# A nanobody against Immunity protein 30

The starting design is a 114-residue nanobody modelled against Immunity protein 30 from Lachnospiraceae.

Target sequence, possibly a single domain of the protein: MKYYKELTAAIISEDFYLTDEIISKIKTEDDSIEYVTMILTFMENNPDIDYGMPGPIVHYVEKYYQSGYEQLLHESVIRKPTVHTLWMFNRVINGSDKPEKEKYLSSLKEISNNIGNVGVIHI

Starting nanobody: QVQLQESGGGLVQAGGSLRLSCAASGSIISDYNVGWYRQAPGKQREFVAISMIFFDYYAGSVKGRFTISRDNAKNTVYLQMNSLEPEDTAVYYCNVDSVVFEYWGQGTQVTVSA

Computed backbone of the complex, before any changes:
Amino acid sequence: MKYYKELTAAIISEDFYLTDEIISKIKTEDDSIEYVTMILTFMENNPDIDYGMPGPIVHYVEKYYQSGYEQLLHESVIRKPTVHTLWMFNRVINGSDKPEKEKYLSSLKEISNNIGNVGVIHI
Amino acid sequence: QVQLQESGGGLVQAGGSLRLSCAASGSIISDYNVGWYRQAPGKQREFVAISMIFFDYYAGSVKGRFTISRDNAKNTVYLQMNSLEPEDTAVYYCNVDSVVFEYWGQGTQVTVSA
């Protein structure tokens, strides 16, 4: 990933204009679902950064909707739920057809029960 | 299509309370996650709260003061706002958004006087 260091530095700085500029370079020169995986892993490990609601990296990963994003996000929230990735998952749930929506809601119920044990999200 | 209508805004003194309503028509919203946002003059629209089926989430600036709830029989989501501050002055919007669509209400004005 050619832009990994530049992107992560911009995200940490919370400079949304710089982050969007780097994302534009990624989309033109190095566009890959590997960035979606990296961004989700980064969010798991950095839950307290302000990413925007939605911010530029949320807009970028959502371009992979129906191209693998939903599965990667679902795995991420199961593995290590955060407030921000659960909000992103909410946007997927609202856009999903009934069979997939029921699957995601069942998974979200399980996550909600487990969060009650660790106290990460208000219920 | 879903239509959303906010109500319950008004003028209130600092420390006071208001309850906002987001009434939906055209579709049942019990299956949707519903958010509240606000926009003060000259500022960007900001997140306030979201109601999910199994849990709720709040912006840090309102946590402990605001409570989101649902009445599925009325197809309505509420925002109870307590301990209001002048900085809470804004137009409040409810929405249903997703990766593919976005529905917004018309907004309701909340004004908190010192």

Residues are numbered sequentially along each chain, not by an antibody scheme. The structures are computed, and every effect on binding is a model's judgement of the interface rather than a measurement.

All three binding loops meet a largely helical surface. In CDR1, Y32 and N33 rest on target N94, and N33 hydrogen-bonds to it and to target N90. CDR2 lays I53, F54, F55 and Y57 over a mostly nonpolar patch that includes the target's V83, L86, L105 and L108. In CDR3, D97 forms a salt bridge with target R91, while V99 sits against the target's E62, Y65, R91 and V92. Framework residue F47 touches target M53.

Each trial mutates the binder and is compared with the working design, the best one so far.

## CDR2 and neighbouring CDR1

Trial 1 is D56E, at a CDR2 aspartate that only grazes the target's I121 and H122. The prediction is essentially unchanged. Glutamate brushes target V120 instead, and keeping the same charge at such a marginal contact probably matters little.

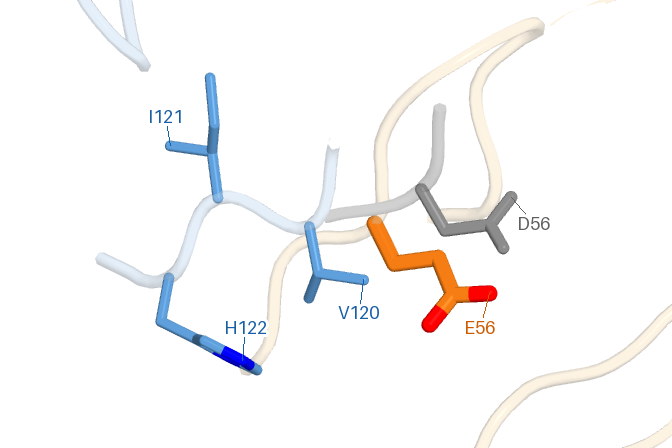
D56E near target V120, I121 and H122, with the old side chain gray, the new one orange and target residues blue. Only one of the repeated predictions is pictured each time, with dashes for its possible hydrogen bonds; the text goes by what most predictions agree on, which may be fewer bonds.

In trial 2, Y32A removes the CDR1 ring that lies against target N94. There is no clear predicted gain or loss. Alanine hardly reaches N94, which suggests that the ring contributes little as it sits in the starting design.

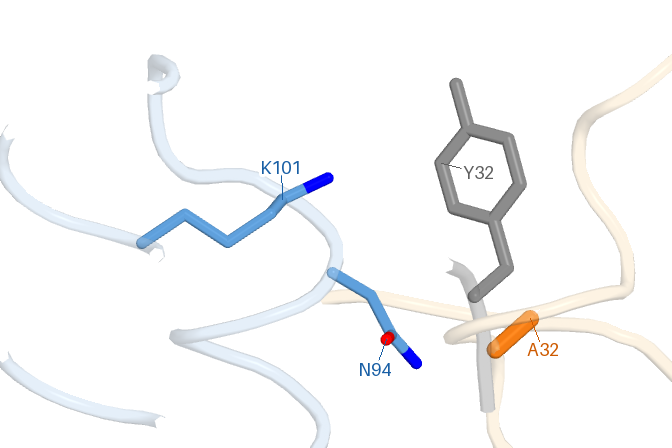
Y32A with target N94 and K101.

Trial 3, Y58Q, replaces a CDR2 tyrosine in glancing contact with target H122. The predicted result is a tie. Glutamine skims target I123, while binder V96 gains contact with target N94 and binder M52 leaves target N90. Position 58 appears peripheral with either side chain.

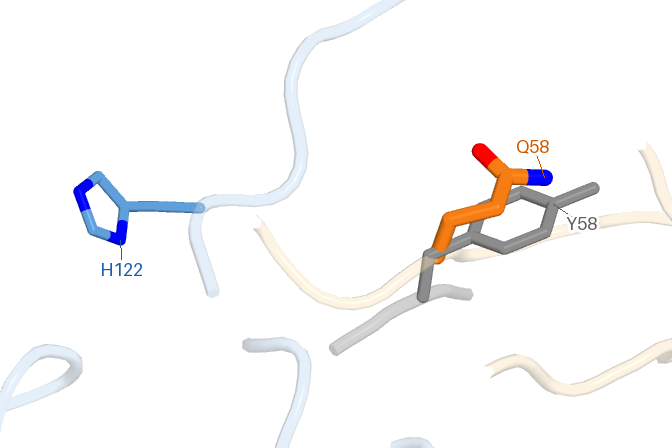
Y58Q beside target H122.

Trial 4 makes I50L in CDR2, where isoleucine just reaches target W87. Predicted binding stays level. Leucine settles against the target's W87 and N90, so added contact does not necessarily improve a design.

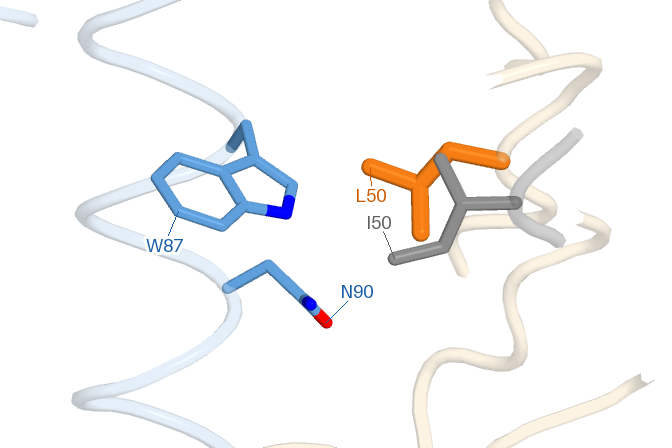
I50L with target W87 and N90.

Trial 5 is F55D, at a CDR2 ring nestled among the target's L86, L108, S112 and I121. This gives a predicted loss. Aspartate leaves those residues and only brushes target V118 and G119. A carboxylate is costly to take out of water, so it probably suits this largely nonpolar patch poorly. The starting design is still the working design.

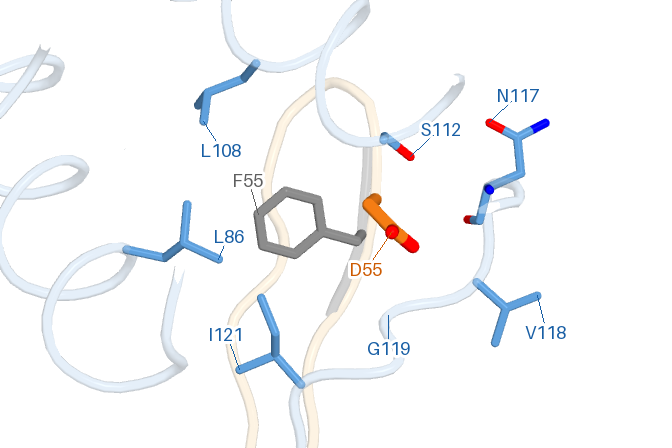
F55D among target L86, L108, S112, V118, G119 and I121.

## The loops around target N94

Trial 6, S98G, strips the side chain from a CDR3 serine that leans on target N94. The model sees little difference, and serine stays. Glycine retains faint contact with the target's R91 and N94, suggesting that the serine side chain adds little here.

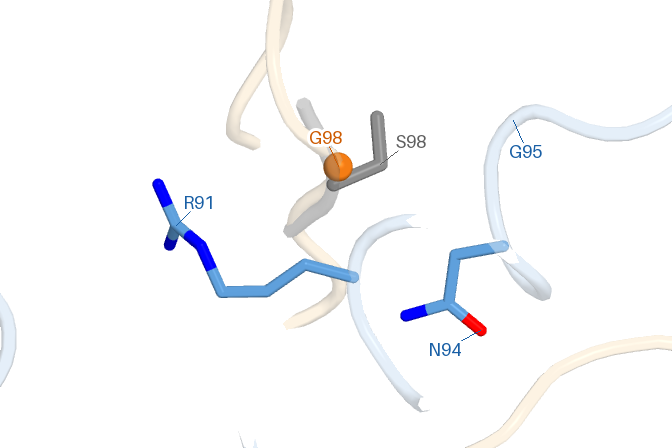
S98G near target R91, N94 and G95.

Trial 7 combines S30Y+D31L+F54I. In CDR1, S30 has no stable contact and D31 grazes target K101; in CDR2, F54 lies on the target's L105, L108 and K109. The combination brings a predicted gain and becomes the working design.

Y30 makes a hydrogen bond involving backbone with target K101, L31 brushes target N94, and I54 fits against the target's L86, L108 and S112. Binder Y32 now reaches target N90 and I93 and has a backbone hydrogen bond with N94. Binder N33 loses its own backbone bond with N94, and binder M52 leaves N90. A reseated CDR1 or a better nonpolar fit in CDR2 could explain the gain, but no single mutation can be credited.

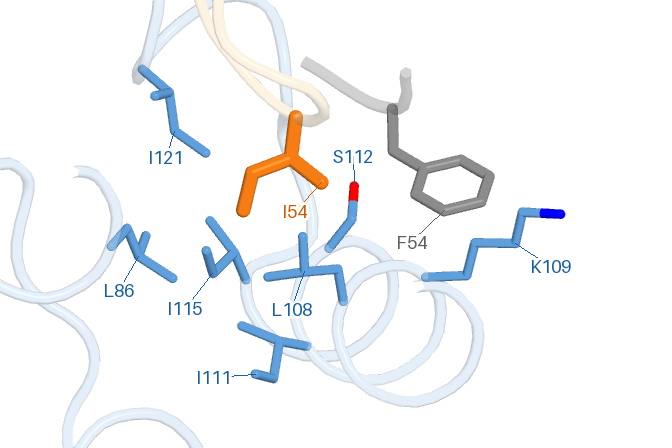
F54I among target L86, L108, K109 and S112.

Trial 8 is V100L, enlarging a CDR3 valine that rests on target Y65. A predicted loss follows, so valine is retained. Leucine keeps Y65 and adds target G95, and these contacts do not explain the decline. Valine's compact, beta-branched shape may suit the loop better.

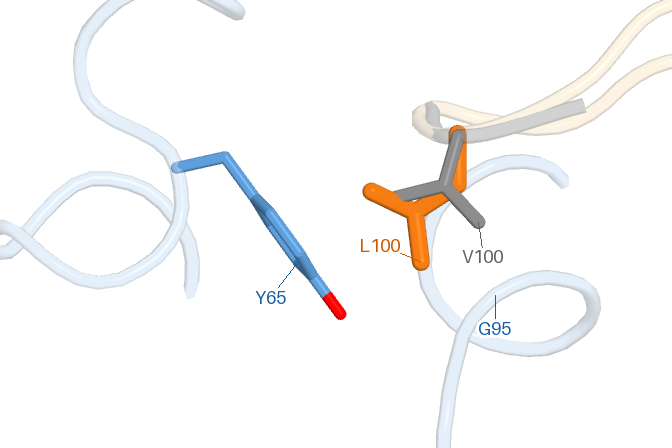
V100L with target Y65 and G95.

Trial 9 makes Y32I+S98R+F101H. Binder Y32 lies across the target's N90, I93 and L105, S98 has a backbone hydrogen bond with target R91, and both, like F101 in CDR3, engage target N94. The outcome is a large predicted loss, and the set is dropped.

I32 holds on only to N94. R98 lies against target N94 and G95 and bonds to the N94 backbone, but the bond with R91 is gone, and H101 has no lasting contact. Binder N33 loses a hydrogen bond to the backbone of target W87, and binder F55 leaves target I121. New links from binder D97 to target W87 and binder E102 to target R91 evidently do not compensate. Lost ring packing may contribute, as may placing arginine near R91, but the effects cannot be separated.

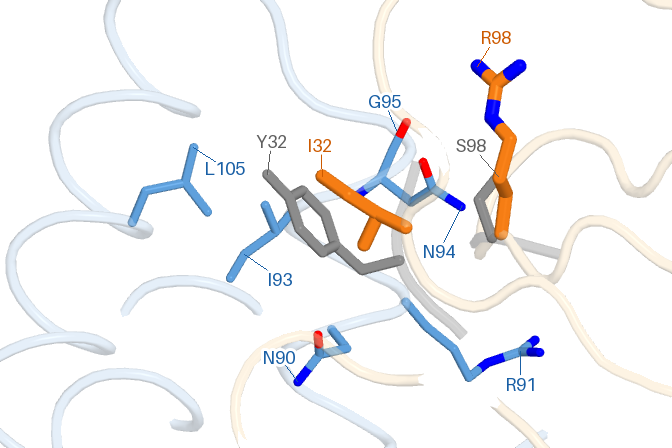
Y32I+S98R with target N90, R91, I93, N94, G95 and L105.

Trial 10 changes position 101 alone with F101L, replacing the ring that rests on target N94. It is a predicted loss, and phenylalanine remains. Like histidine, leucine makes no persistent contact. Being hydrophobic seems insufficient here: a broad, flat side chain may be needed to reach and cover the asparagine.

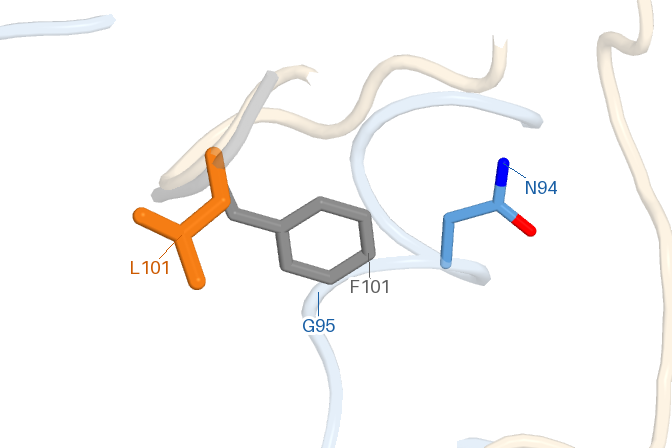
F101L near target N94 and G95.

## CDR2 position 55 and the nonpolar patch

In the working design, binder F55 sits against the target's V83, L86 and I121. Trial 11 replaces it through F55S, with no appreciable predicted change. Serine merely grazes target V118, so the ring's packing appears dispensable in this background.

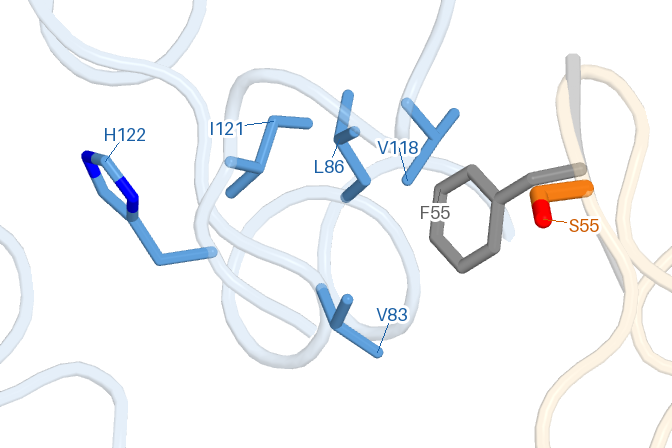
F55S with target V83, L86, V118 and I121.

Trial 12, F55L, puts an aliphatic side chain in place of the same ring. The prediction again holds steady. Leucine lies against target I123, and binder Y32 picks up packing with target N94. The position seems to accept quite different uncharged side chains.

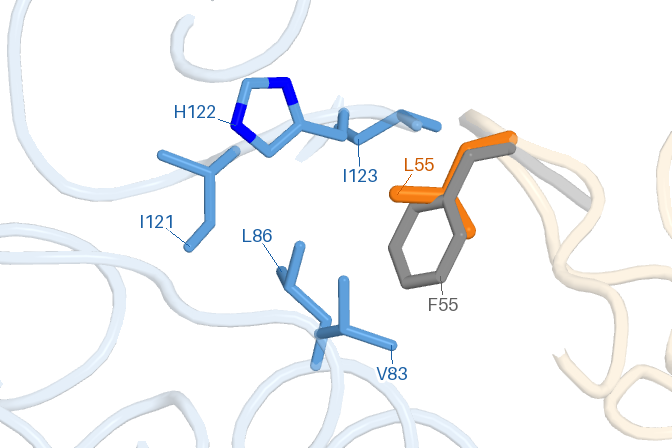
F55L with target V83, L86, I121 and I123.

Trial 13 removes that side chain entirely with F55G. This time there is a predicted loss. Glycine has no stable target contact; binder M52 gains target L86, while binder D97 loses packing against target R91. Since serine is tolerated, lost bulk is an incomplete explanation, and glycine's flexibility may loosen the loop. F55 stays in the working design.

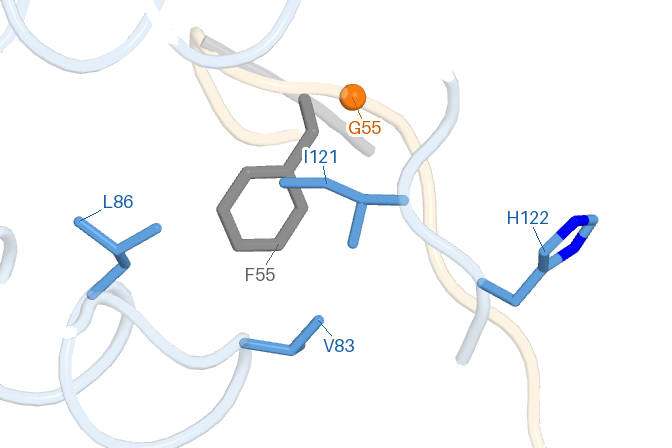
F55G near target V83, L86 and I121.

## CDR3 at target N94 and CDR2 at target V83

Trial 14 is F101W, another replacement for the CDR3 ring on target N94. It yields a predicted gain and is carried forward. Tryptophan keeps the contact, and binder Y32 also packs against N94. The wider ring probably covers the asparagine better, consistent with the smaller leucine and histidine failing to hold it. Y32 gained the same contact in trial 12 without benefit, so that is unlikely to be the whole cause.

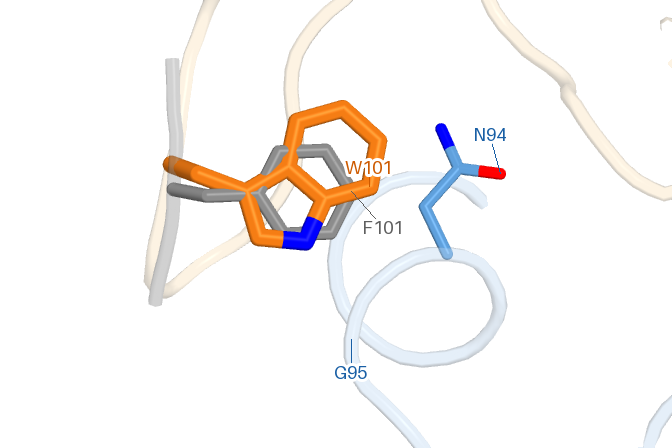
F101W with target N94 and G95.

Trial 15, Y57R, replaces a CDR2 tyrosine that contacts the target's V83 and I123. Predicted binding is about the same, and the mutation is not kept. Arginine lies against target M53 and V83, perhaps using its hydrocarbon stem in place of the ring. Meanwhile binder Y32 loses packing with target N94, and binder I54 leaves target L108.

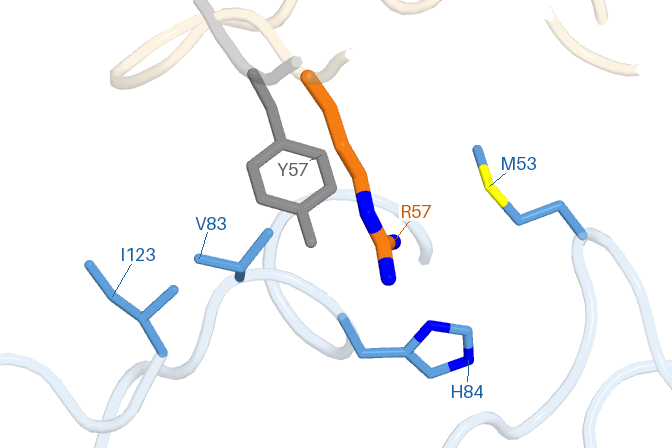
Y57R with target M53, V83 and I123.

Trial 16 tries Y57I at the same tyrosine, on target V83 and I123. The result is a predicted gain, and the mutation joins the working design. Isoleucine keeps only V83, while binder I50 settles against target W87 and binder D97 loses packing with target R91 but keeps the salt bridge. A compact nonpolar side chain may let CDR2 seat better than the longer tyrosine or arginine does.

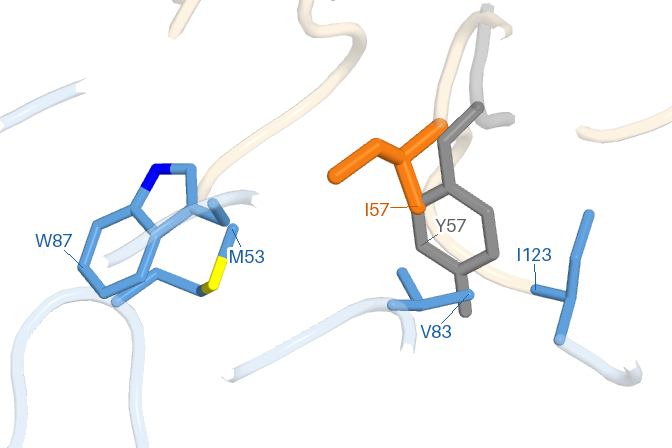
Y57I with target M53, V83, W87 and I123.

## The whole interface

The best design carries S30Y+D31L+F54I+Y57I+F101W. It shows a large predicted gain over the start, and the model is confident in its interface.

Final nanobody: QVQLQESGGGLVQAGGSLRLSCAASGSIIYLYNVGWYRQAPGKQREFVAISMIIFDIYAGSVKGRFTISRDNAKNTVYLQMNSLEPEDTAVYYCNVDSVVWEYWGQGTQVTVSA

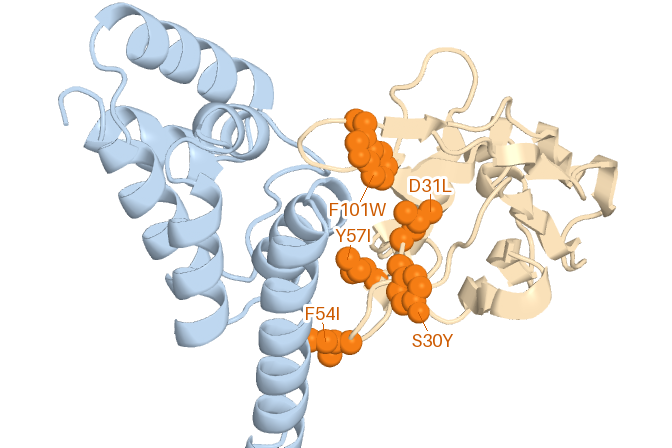
The final complex, with the target pale blue, the binder pale orange and side chains that differ from the start as orange spheres.

The predictions favor a binder that surrounds the target's helical stretch from N90 to N94. Binder Y32, N33, S98 and W101 cover it, D97 pairs with target R91, and V99 adds packing and a backbone hydrogen bond to R91. N33, D97 and V99 were never varied, so their importance is inferred from contacts alone. Position 101 does best with a large aromatic ring, and position 100 with valine rather than leucine against target Y65.

Over the target's V83, L86, W87 and L108, the predictions favor nonpolar CDR2 side chains: I50, M52, I54, F55 and especially the compact I57. Support for I54 comes only in combination with Y30 and L31. Position 55 accepts phenylalanine, leucine or serine, and the mutations tried at 56 and 58 make little difference. The predictions argue against aspartate or glycine at 55, leucine at 100 or 101, and the combination Y32I+S98R+F101H.